Changing a minibinder against an archaeal ArsR family regulator

The target is an ArsR family transcriptional regulator from Archaea.

Target sequence: MFELQVKLKNPSVSNDIDRLLSEFLFDIGYLEERGEFNLEIVKESVPFRLFKEVFLMRADKTWPVNELLTYLATTKPTLYRHLNRLKGLDIIQEVQLGKEKGYVMRYNSFSLAWNFVESNVKMAMDNYRKRVENIQAMVE

Starting binder sequence: GTYVIRFPADEDSDYSLEEFVADVMEEMGSEEAMVREIEGWVDDMNPARIARLLEIAEERGISTDVLERIRAYVRSQ

Structure prediction before any mutation:
């Protein structure tokens, strides 16, 4: 089960989109550290290119699976590992394209898709707030 | 500090464990690559699904050495 990581720190300041995006994707747990960080290696990786080149830069396109395999030069096991993580976040959407399936950034926009993720988290936290207040009231 | 928010498990309807095992056996160029891919997958699985994956992998003929490496990895988590 994919687990969204939430870190209590300020983001770095940078004009380099690859550095900013890499930092974000590591911070939320989509990218996993397997040794020393190297931006040039990260930005050429399948999961980074899947997020940036496919869903961020072409948020308007619904991508058939076979087109993703060819574009990223990868295999089904590797591709689905990363797609399943993005589906688990609800940031991408599976769409039926006739006889095959495709994937697209939800609402055709990273920022709008992320608003959906935030709304789910906020709803869960609001429910916890209610439970905390009820329990506190019982001991007053 | 780091907090973790767990989303509900994704329902697997599009790419089955049987397909995954077959593709890993056919497309990975070494046992090392196979182990790394399976390890990446089990990181996102609950114990019942991991057990089912290992059952299918054994039925399909993945070697005992690979299976034991995956079991050791799962225990270390």
């Amino acid at each position: 089960m994919f687990e969204l990581q939430v870190k209590l720190k300020n983001p770095s300041v940078s004009n380099d989109i690859d550095r900013l995006l890499s930092e974000f994707l590591f911070d939320i747990g989509y990218l996993e550290e397997r040794g020393e960080f190297n931006l040039e290696i990260v930005k050429e990786s399948v999961p980074f290119r899947l997020f940036k080149e496919v869903f961020l830069m072409r948020a308007d396109k619904t991508w058939p699976v076979n087109e993703l395999l060819t574009y990223l030069a990868t295999t089904k096991p590797t591709l689905y590992r990363h797609l399943n993580r993005l589906k688990g976040l609800d940031i991408i959407q599976e769409v039926q394209l006739g006889k095959e399936k495709g994937y697209v950034m939800r609402y055709n926009s990273f920022s709008l898709a992320w608003n959906f993720v935030e709304s789910n988290v906020k709803m869960a936290m609001d429910n916890y707030r209610k439970r905390v207040e009820n329990i506190q009231a019982m001991v007053e | 500090g780091t907090y973790v928010i767990r989303f509900p498990a994704d329902e697997d309807s599009d790419y089955s464990l049987e397909e995954f095992v077959a593709d890993v056996m056919e497309e990975m160029g070494s046992e090392e690559a196979m182990v790394r891919e399976i390890e990446g997958w089990v990181d996102d699985m609950n114990p019942a699904r991991i057990a089912r994956l290992l059952e299918i992998a054994e039925e399909r003929g993945i070697s005992t050495d690979v299976l034991e490496r995956i079991r050791a990895y799962v225990r270390s988590q």

All structures and binding outcomes here are computed predictions, not measurements.

The first round changes the binder's tyrosine 3 to methionine and isoleucine 5 to serine, and the pair enhances predicted affinity. Both sit in the binder's N-terminal loop, where Tyr3 and Ile5 make backbone hydrogen bonds to the target's Val6 and Leu4 and lie against its nonpolar side chains. Met3 and Ser5 give that up, only grazing target Gln5 and Glu3. The lost contacts do not explain the gain, and neither change can be credited alone. This design becomes the baseline.

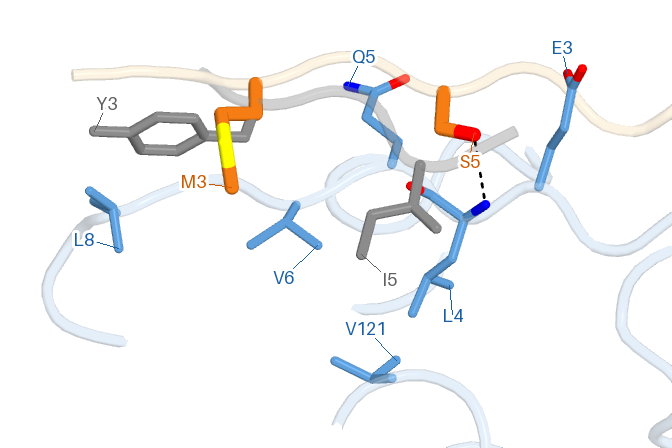
Tyrosine 3 to methionine and isoleucine 5 to serine near target Leu4, Val6 and Leu8, with old side chains gray, new ones orange and the target blue. These views use one predicted model apiece and draw its polar contacts as dashes; the discussion ignores those that don't recur across predictions.

With phenylalanine 7 changed to tyrosine, predicted binding holds. In the baseline, Phe7 rests against the target's Arg85 from the same loop. Tyr7 finds no lasting partner and the pose shifts, which suggests that this contact is dispensable. The baseline stays.

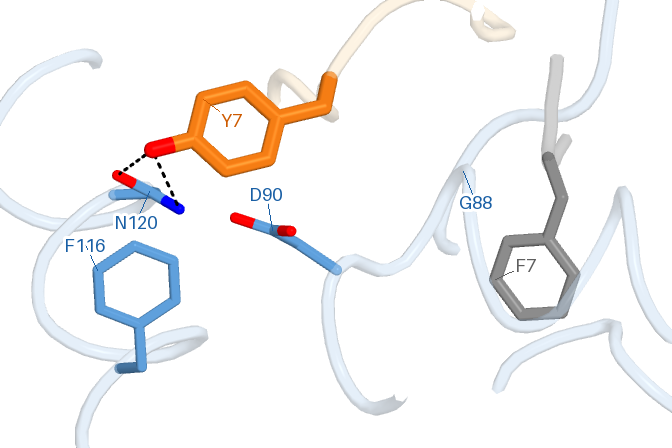
Phenylalanine 7 to tyrosine near target Gly88, Asp90, Phe116 and Asn120, with the old binder overlaid on the new pose.

If the binder takes on tyrosine 15 to glutamate, its engagement with the target will likely be severely impaired. Tyr15 reaches from a loop to cover the target's Lys76, Pro77 and Tyr80. The variant cannot be placed reliably, so the reason is an inference: a flexible, charged side chain is a poor substitute for a broad ring against proline and tyrosine, even with a lysine nearby. Tyr15 is kept.

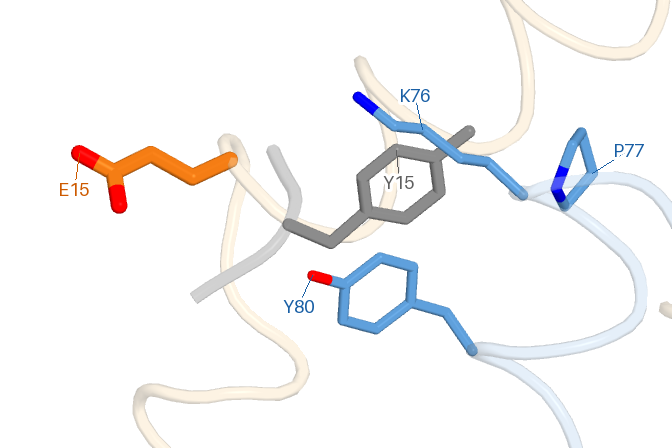
Tyrosine 15 to glutamate beside target Lys76, Pro77 and Tyr80, with the variant overlaid on the earlier pose.

The modeled complex suggests that arginine 6 to methionine with aspartate 23 to proline greatly loosens binding. Arg6 forms a salt bridge to the target's Glu32, and Asp23, in the binder's first helix, sits against target Pro77. No trustworthy pose emerges. Methionine cannot make the salt bridge, and proline tends to break a helix, so either could be responsible. Both are dropped.

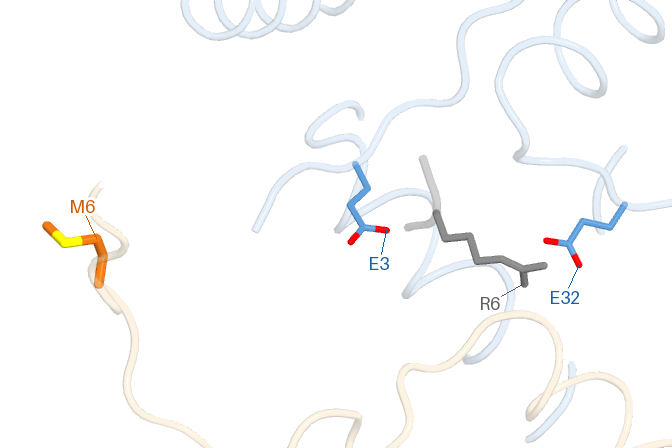
Arginine 6 to methionine near target Glu3 and Glu32, with the variant overlaid on the earlier pose.

Changing aspartate 12 to threonine is neutral for predicted affinity. Neither side chain at this loop position holds a persistent contact with the target, so the charge probably matters little here. The baseline is unchanged.

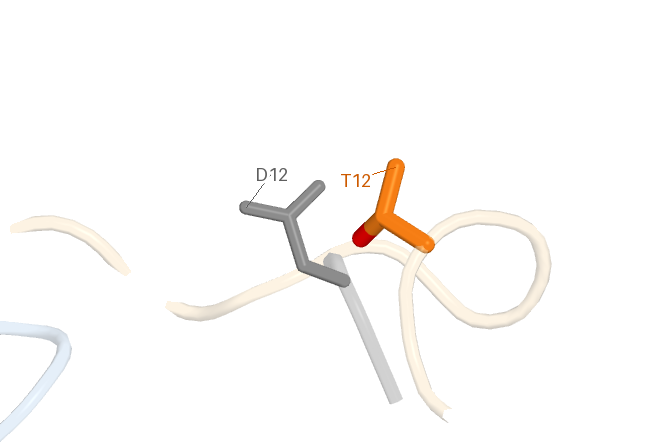
Aspartate 12 to threonine, with the old binder overlaid on the new pose and no target residue close enough to show.

Predicted binding with proline 8 changed to aspartate also holds. Pro8, in the loop, only brushes the target's Met1 and Gly88, and Asp8 stays clear of the target. A salt bridge from binder Glu19 to target Lys76 disappears at no apparent cost. Pro8 remains.

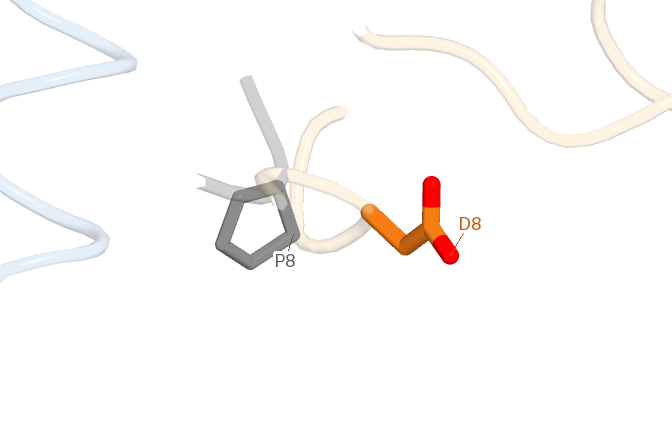
Proline 8 to aspartate, with the old binder overlaid on the new pose and no target residue near enough to draw.

If the binder takes on phenylalanine 20 to leucine and glutamate 27 to histidine, its engagement will likely be preserved. Both lie in the first helix. Leu20 meets the target's Pro77 as Phe20 does, and His27 takes over from Glu27 against target Thr75. Each seems to supply an equivalent surface, and the baseline stands.

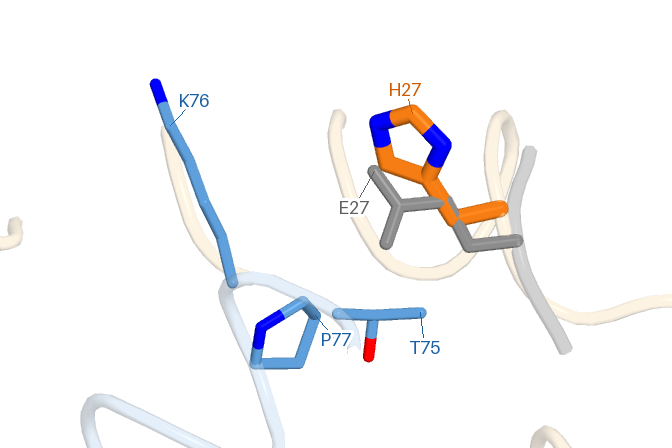
Glutamate 27 to histidine beside target Thr75, Lys76 and Pro77.

In the model, methionine 3 to glutamine with glutamate 27 to tyrosine loosens binding. Gln3 loses the faint contact of Met3 with the target's Gln5, and Tyr27 only skims target Thr75, where Glu27 sits snugly. The large ring may fit poorly there, but the round cannot separate the two changes. Neither is kept.

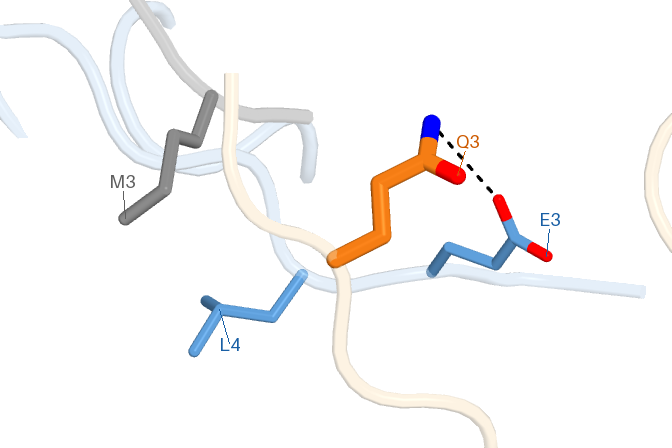
Methionine 3 to glutamine near target Glu3 and Leu4, with the old binder overlaid on the new pose.

Changing aspartate 23 to phenylalanine and glutamate 37 to glutamine sharply reduces predicted affinity. Glu37, in the binder's second helix, lies against the target's Pro77 and Thr78, hydrogen bonds to Thr78 and forms a salt bridge with Arg81. Glutamine has the same reach but lacks the charge, while phenylalanine adds bulk where Asp23 meets Pro77. Either could do the damage, and the variant's pose is too uncertain to tell. The baseline stays.

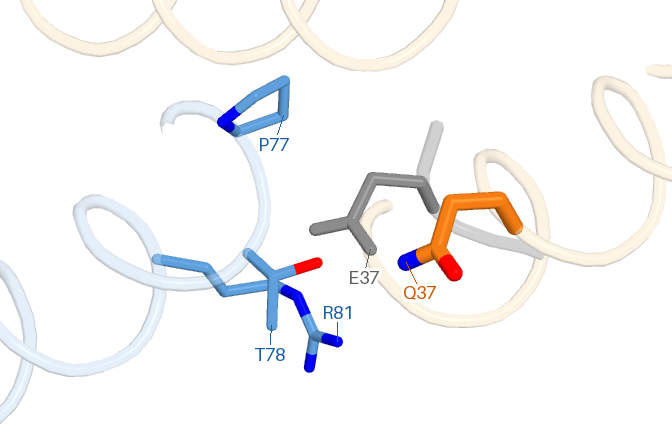
Glutamate 37 to glutamine beside target Pro77, Thr78 and Arg81, with the variant overlaid on the earlier pose.

With proline 8 changed to histidine and tryptophan 41 to histidine, predicted binding worsens. Trp41, in the second helix, donates a hydrogen bond to the backbone of target Pro77 and spreads across Tyr80 and Arg81. His41 keeps the hydrogen bond and the Arg81 contact but loses Tyr80, while His8 settles against target Met1. The smaller ring at 41 is a plausible cause, though not an isolated one. Both changes are set aside.

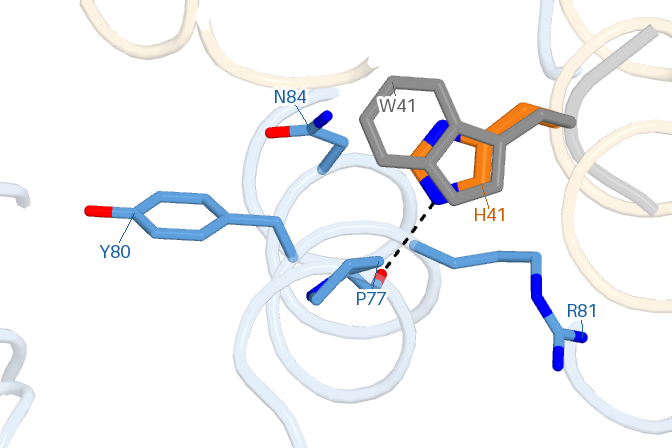
Tryptophan 41 to histidine among target Pro77, Tyr80, Arg81 and Asn84.

If methionine 3 becomes leucine, engagement will likely be preserved. Met3 grazes the target's Gln5, and Leu3 grazes Glu3, Leu4 and Gln5. Neither nonpolar side chain is firmly seated, which probably accounts for the indifference. Met3 stays.

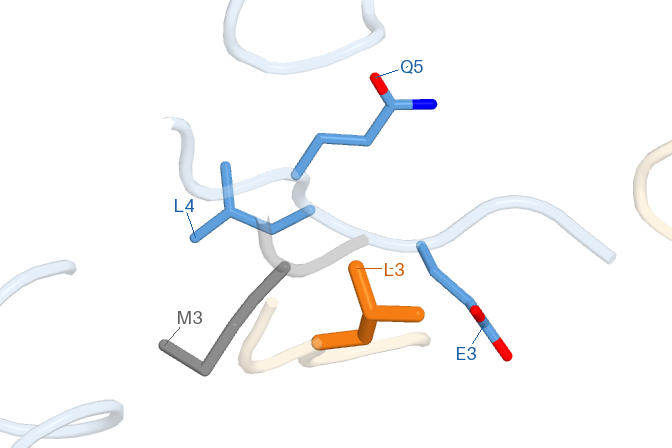
Methionine 3 to leucine near target Glu3, Leu4 and Gln5, with the old binder overlaid on the new pose.

The modeled complex suggests that glycine 40 to glutamine tightens binding. Gly40, in the second helix, has no side chain and scarcely reaches the target's Arg81. Gln40 lies along that arginine and hydrogen bonds to it, and binder Glu27 gains a hydrogen bond to the backbone of target Lys76. The amide probably fills an unused space with a good acceptor, and glutamine also suits a helix better than glycine does. This single change enters the baseline.

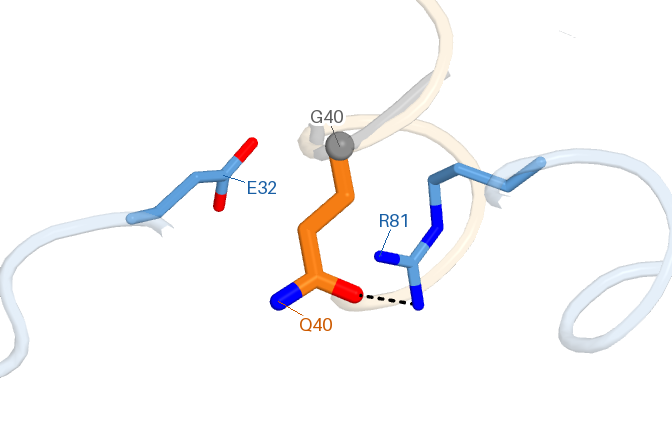
Glycine 40 to glutamine near target Glu32 and Arg81.

Changing arginine 6 to isoleucine and glutamate 27 to arginine greatly reduces predicted affinity. Arg6 now rests against the target's Glu3, whereas Ile6 only brushes target Leu4 and Val121. Arg27 loses the hydrogen bond to Lys76 and finds no replacement, and binder Met28 leaves target Thr75. A positive charge may be unwelcome beside Lys76, but the loss of Arg6 could matter too. Neither change is kept.

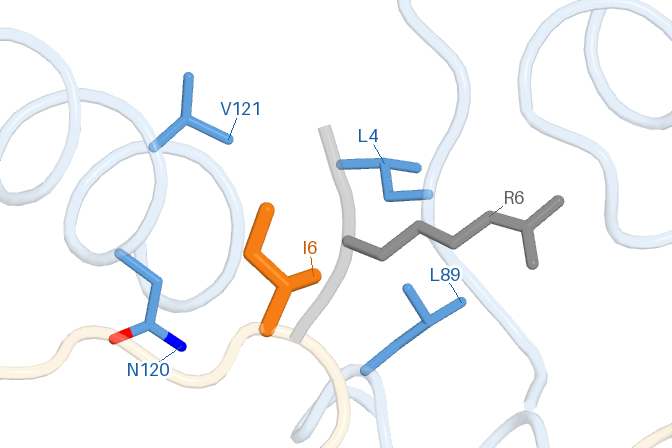
Arginine 6 to isoleucine near target Leu4, Leu89, Asn120 and Val121, with the old binder overlaid on the new pose.

With proline 8 changed to isoleucine and phenylalanine 20 to tyrosine, predicted binding worsens greatly. Ile8 gains a contact with the target's Met1, where Pro8 has no regular partner, and Tyr20 still meets target Pro77. Farther along, however, binder Glu27 loses its hydrogen bond to Lys76, and Met28 lets go of target Thr75 and Pro77. The end of the first helix seems to be unseated, though by which change is unclear. The baseline stands.

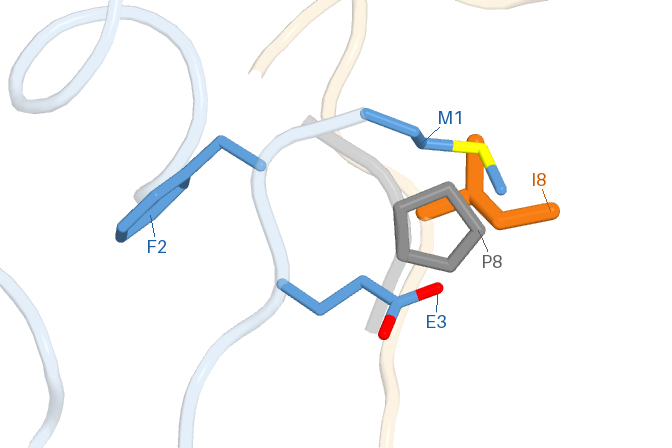
Proline 8 to isoleucine beside target Met1, Phe2 and Glu3.

If the binder takes on methionine 3 to tyrosine and aspartate 14 to serine, its engagement will likely be preserved. Tyr3 sits more fully against the target's Val6 than Met3 does. Asp14, in the loop, hydrogen bonds to target Tyr103 but lies close to the like charge of target Glu94. Ser14 hydrogen bonds to Glu94 instead, and both touch target Lys101. These attractive trades yield no net gain, and the pair is not adopted.

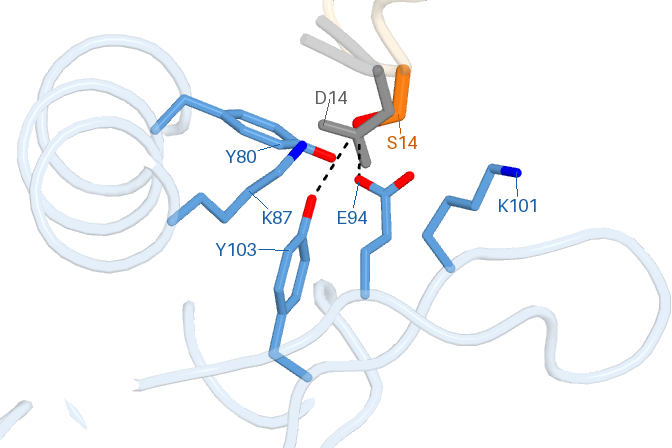
Aspartate 14 to serine among target Lys87, Glu94, Lys101 and Tyr103.

In the model, aspartate 14 to serine with phenylalanine 20 to leucine tightens binding. Ser14 again turns a likely repulsion with the target's Glu94 into a hydrogen bond, and Leu20 keeps the contact with target Pro77. Binder Glu27 now leans on target Lys76 as Tyr15 leaves it, and Glu37 gains a hydrogen bond to the backbone of target Thr78. Each change has already appeared in a neutral pair, so the credit goes to the combination, which becomes the baseline.

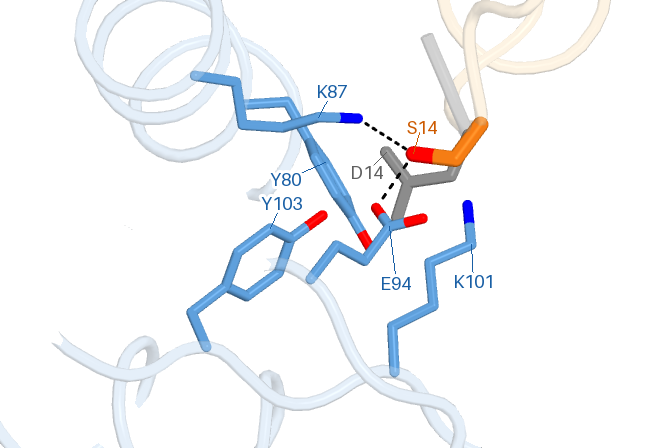
Aspartate 14 to serine with target Tyr80, Glu94, Lys101 and Tyr103 around it.

Changing valine 24 to leucine and glutamate 27 to serine is neutral for predicted affinity. In the first helix, Leu24 meets the target's Pro77 just as Val24 does. Ser27 keeps target Thr75 but gives up Lys76, including the backbone hydrogen bond. That bond may be dispensable, or the leucine may compensate. The baseline is retained.

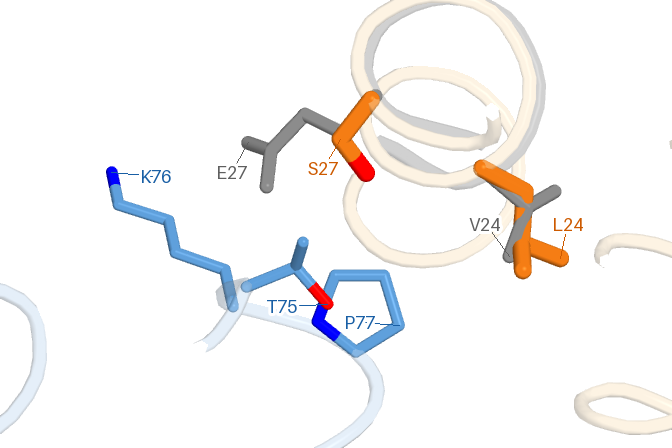
Valine 24 to leucine and glutamate 27 to serine beside target Thr75, Lys76 and Pro77.

With methionine 3 changed to tyrosine and tryptophan 41 to phenylalanine, predicted binding worsens sharply. Tyr3 makes a backbone hydrogen bond to the target's Val6, where Met3 only skims target Leu4. Phe41 touches target Pro77 and Arg81, but it loses Tyr80 and has no ring NH to offer the Pro77 backbone. Binder Leu20 and Glu27 also slip off target Pro77 and Thr75. Since Tyr3 was tolerated in an earlier pair, the tryptophan is the likelier loss, though it is never changed alone. Neither change is kept.

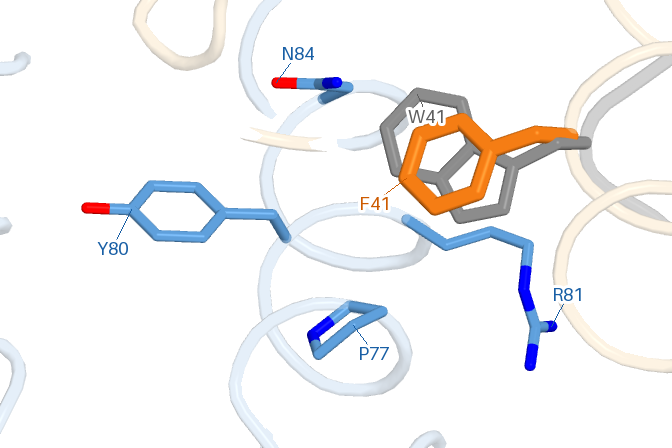
Tryptophan 41 to phenylalanine among target Pro77, Tyr80, Arg81 and Asn84.

The best design carries tyrosine 3 to methionine, isoleucine 5 to serine, aspartate 14 to serine, phenylalanine 20 to leucine and glycine 40 to glutamine. It is predicted to bind far better than the starting design, with a confidently modeled interface.

Final binder sequence: GTMVSRFPADEDSSYSLEELVADVMEEMGSEEAMVREIEQWVDDMNPARIARLLEIAEERGISTDVLERIRAYVRSQ

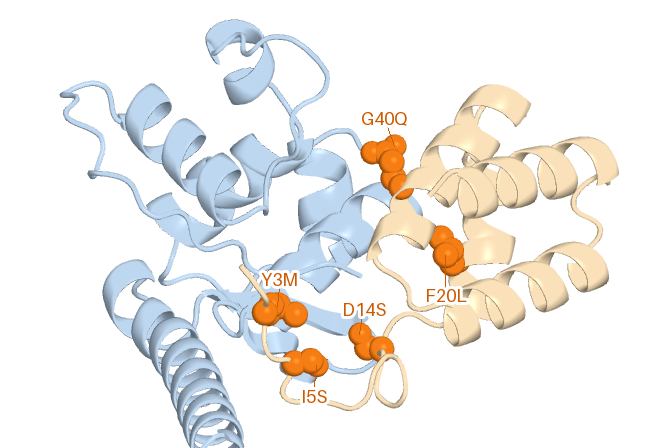
The whole final complex, with the target pale blue, the binder pale orange and the side chains that differ from the start as orange spheres.

The predictions favor a binder that encloses the target's Pro77 and the helical face bearing Tyr80 and Arg81. On the binder, that means an aromatic ring at 15, nonpolar side chains at 20, 24 and 28, and tryptophan at 41, which both covers Tyr80 and hydrogen bonds to the Pro77 backbone. Polar partners complete the site: glutamate at 37 for target Thr78 and Arg81, glutamine at 40 for target Arg81 and Arg34, and aspartate at 44 for target Arg85. Serine at 14, together with leucine at 20, is favored over an acid facing target Glu94. Position 27 appears to accept glutamate, histidine or serine against target Thr75.

The clearest thing to avoid is glutamate in place of Tyr15. Other warnings come from paired changes and are less certain: smaller rings at 41, loss of the charge at 37 or of Arg6, proline or phenylalanine at 23, tyrosine at 20, histidine or isoleucine at 8, and tyrosine or arginine at 27. Extra contacts from the binder's N-terminal loop bring no dependable predicted gain.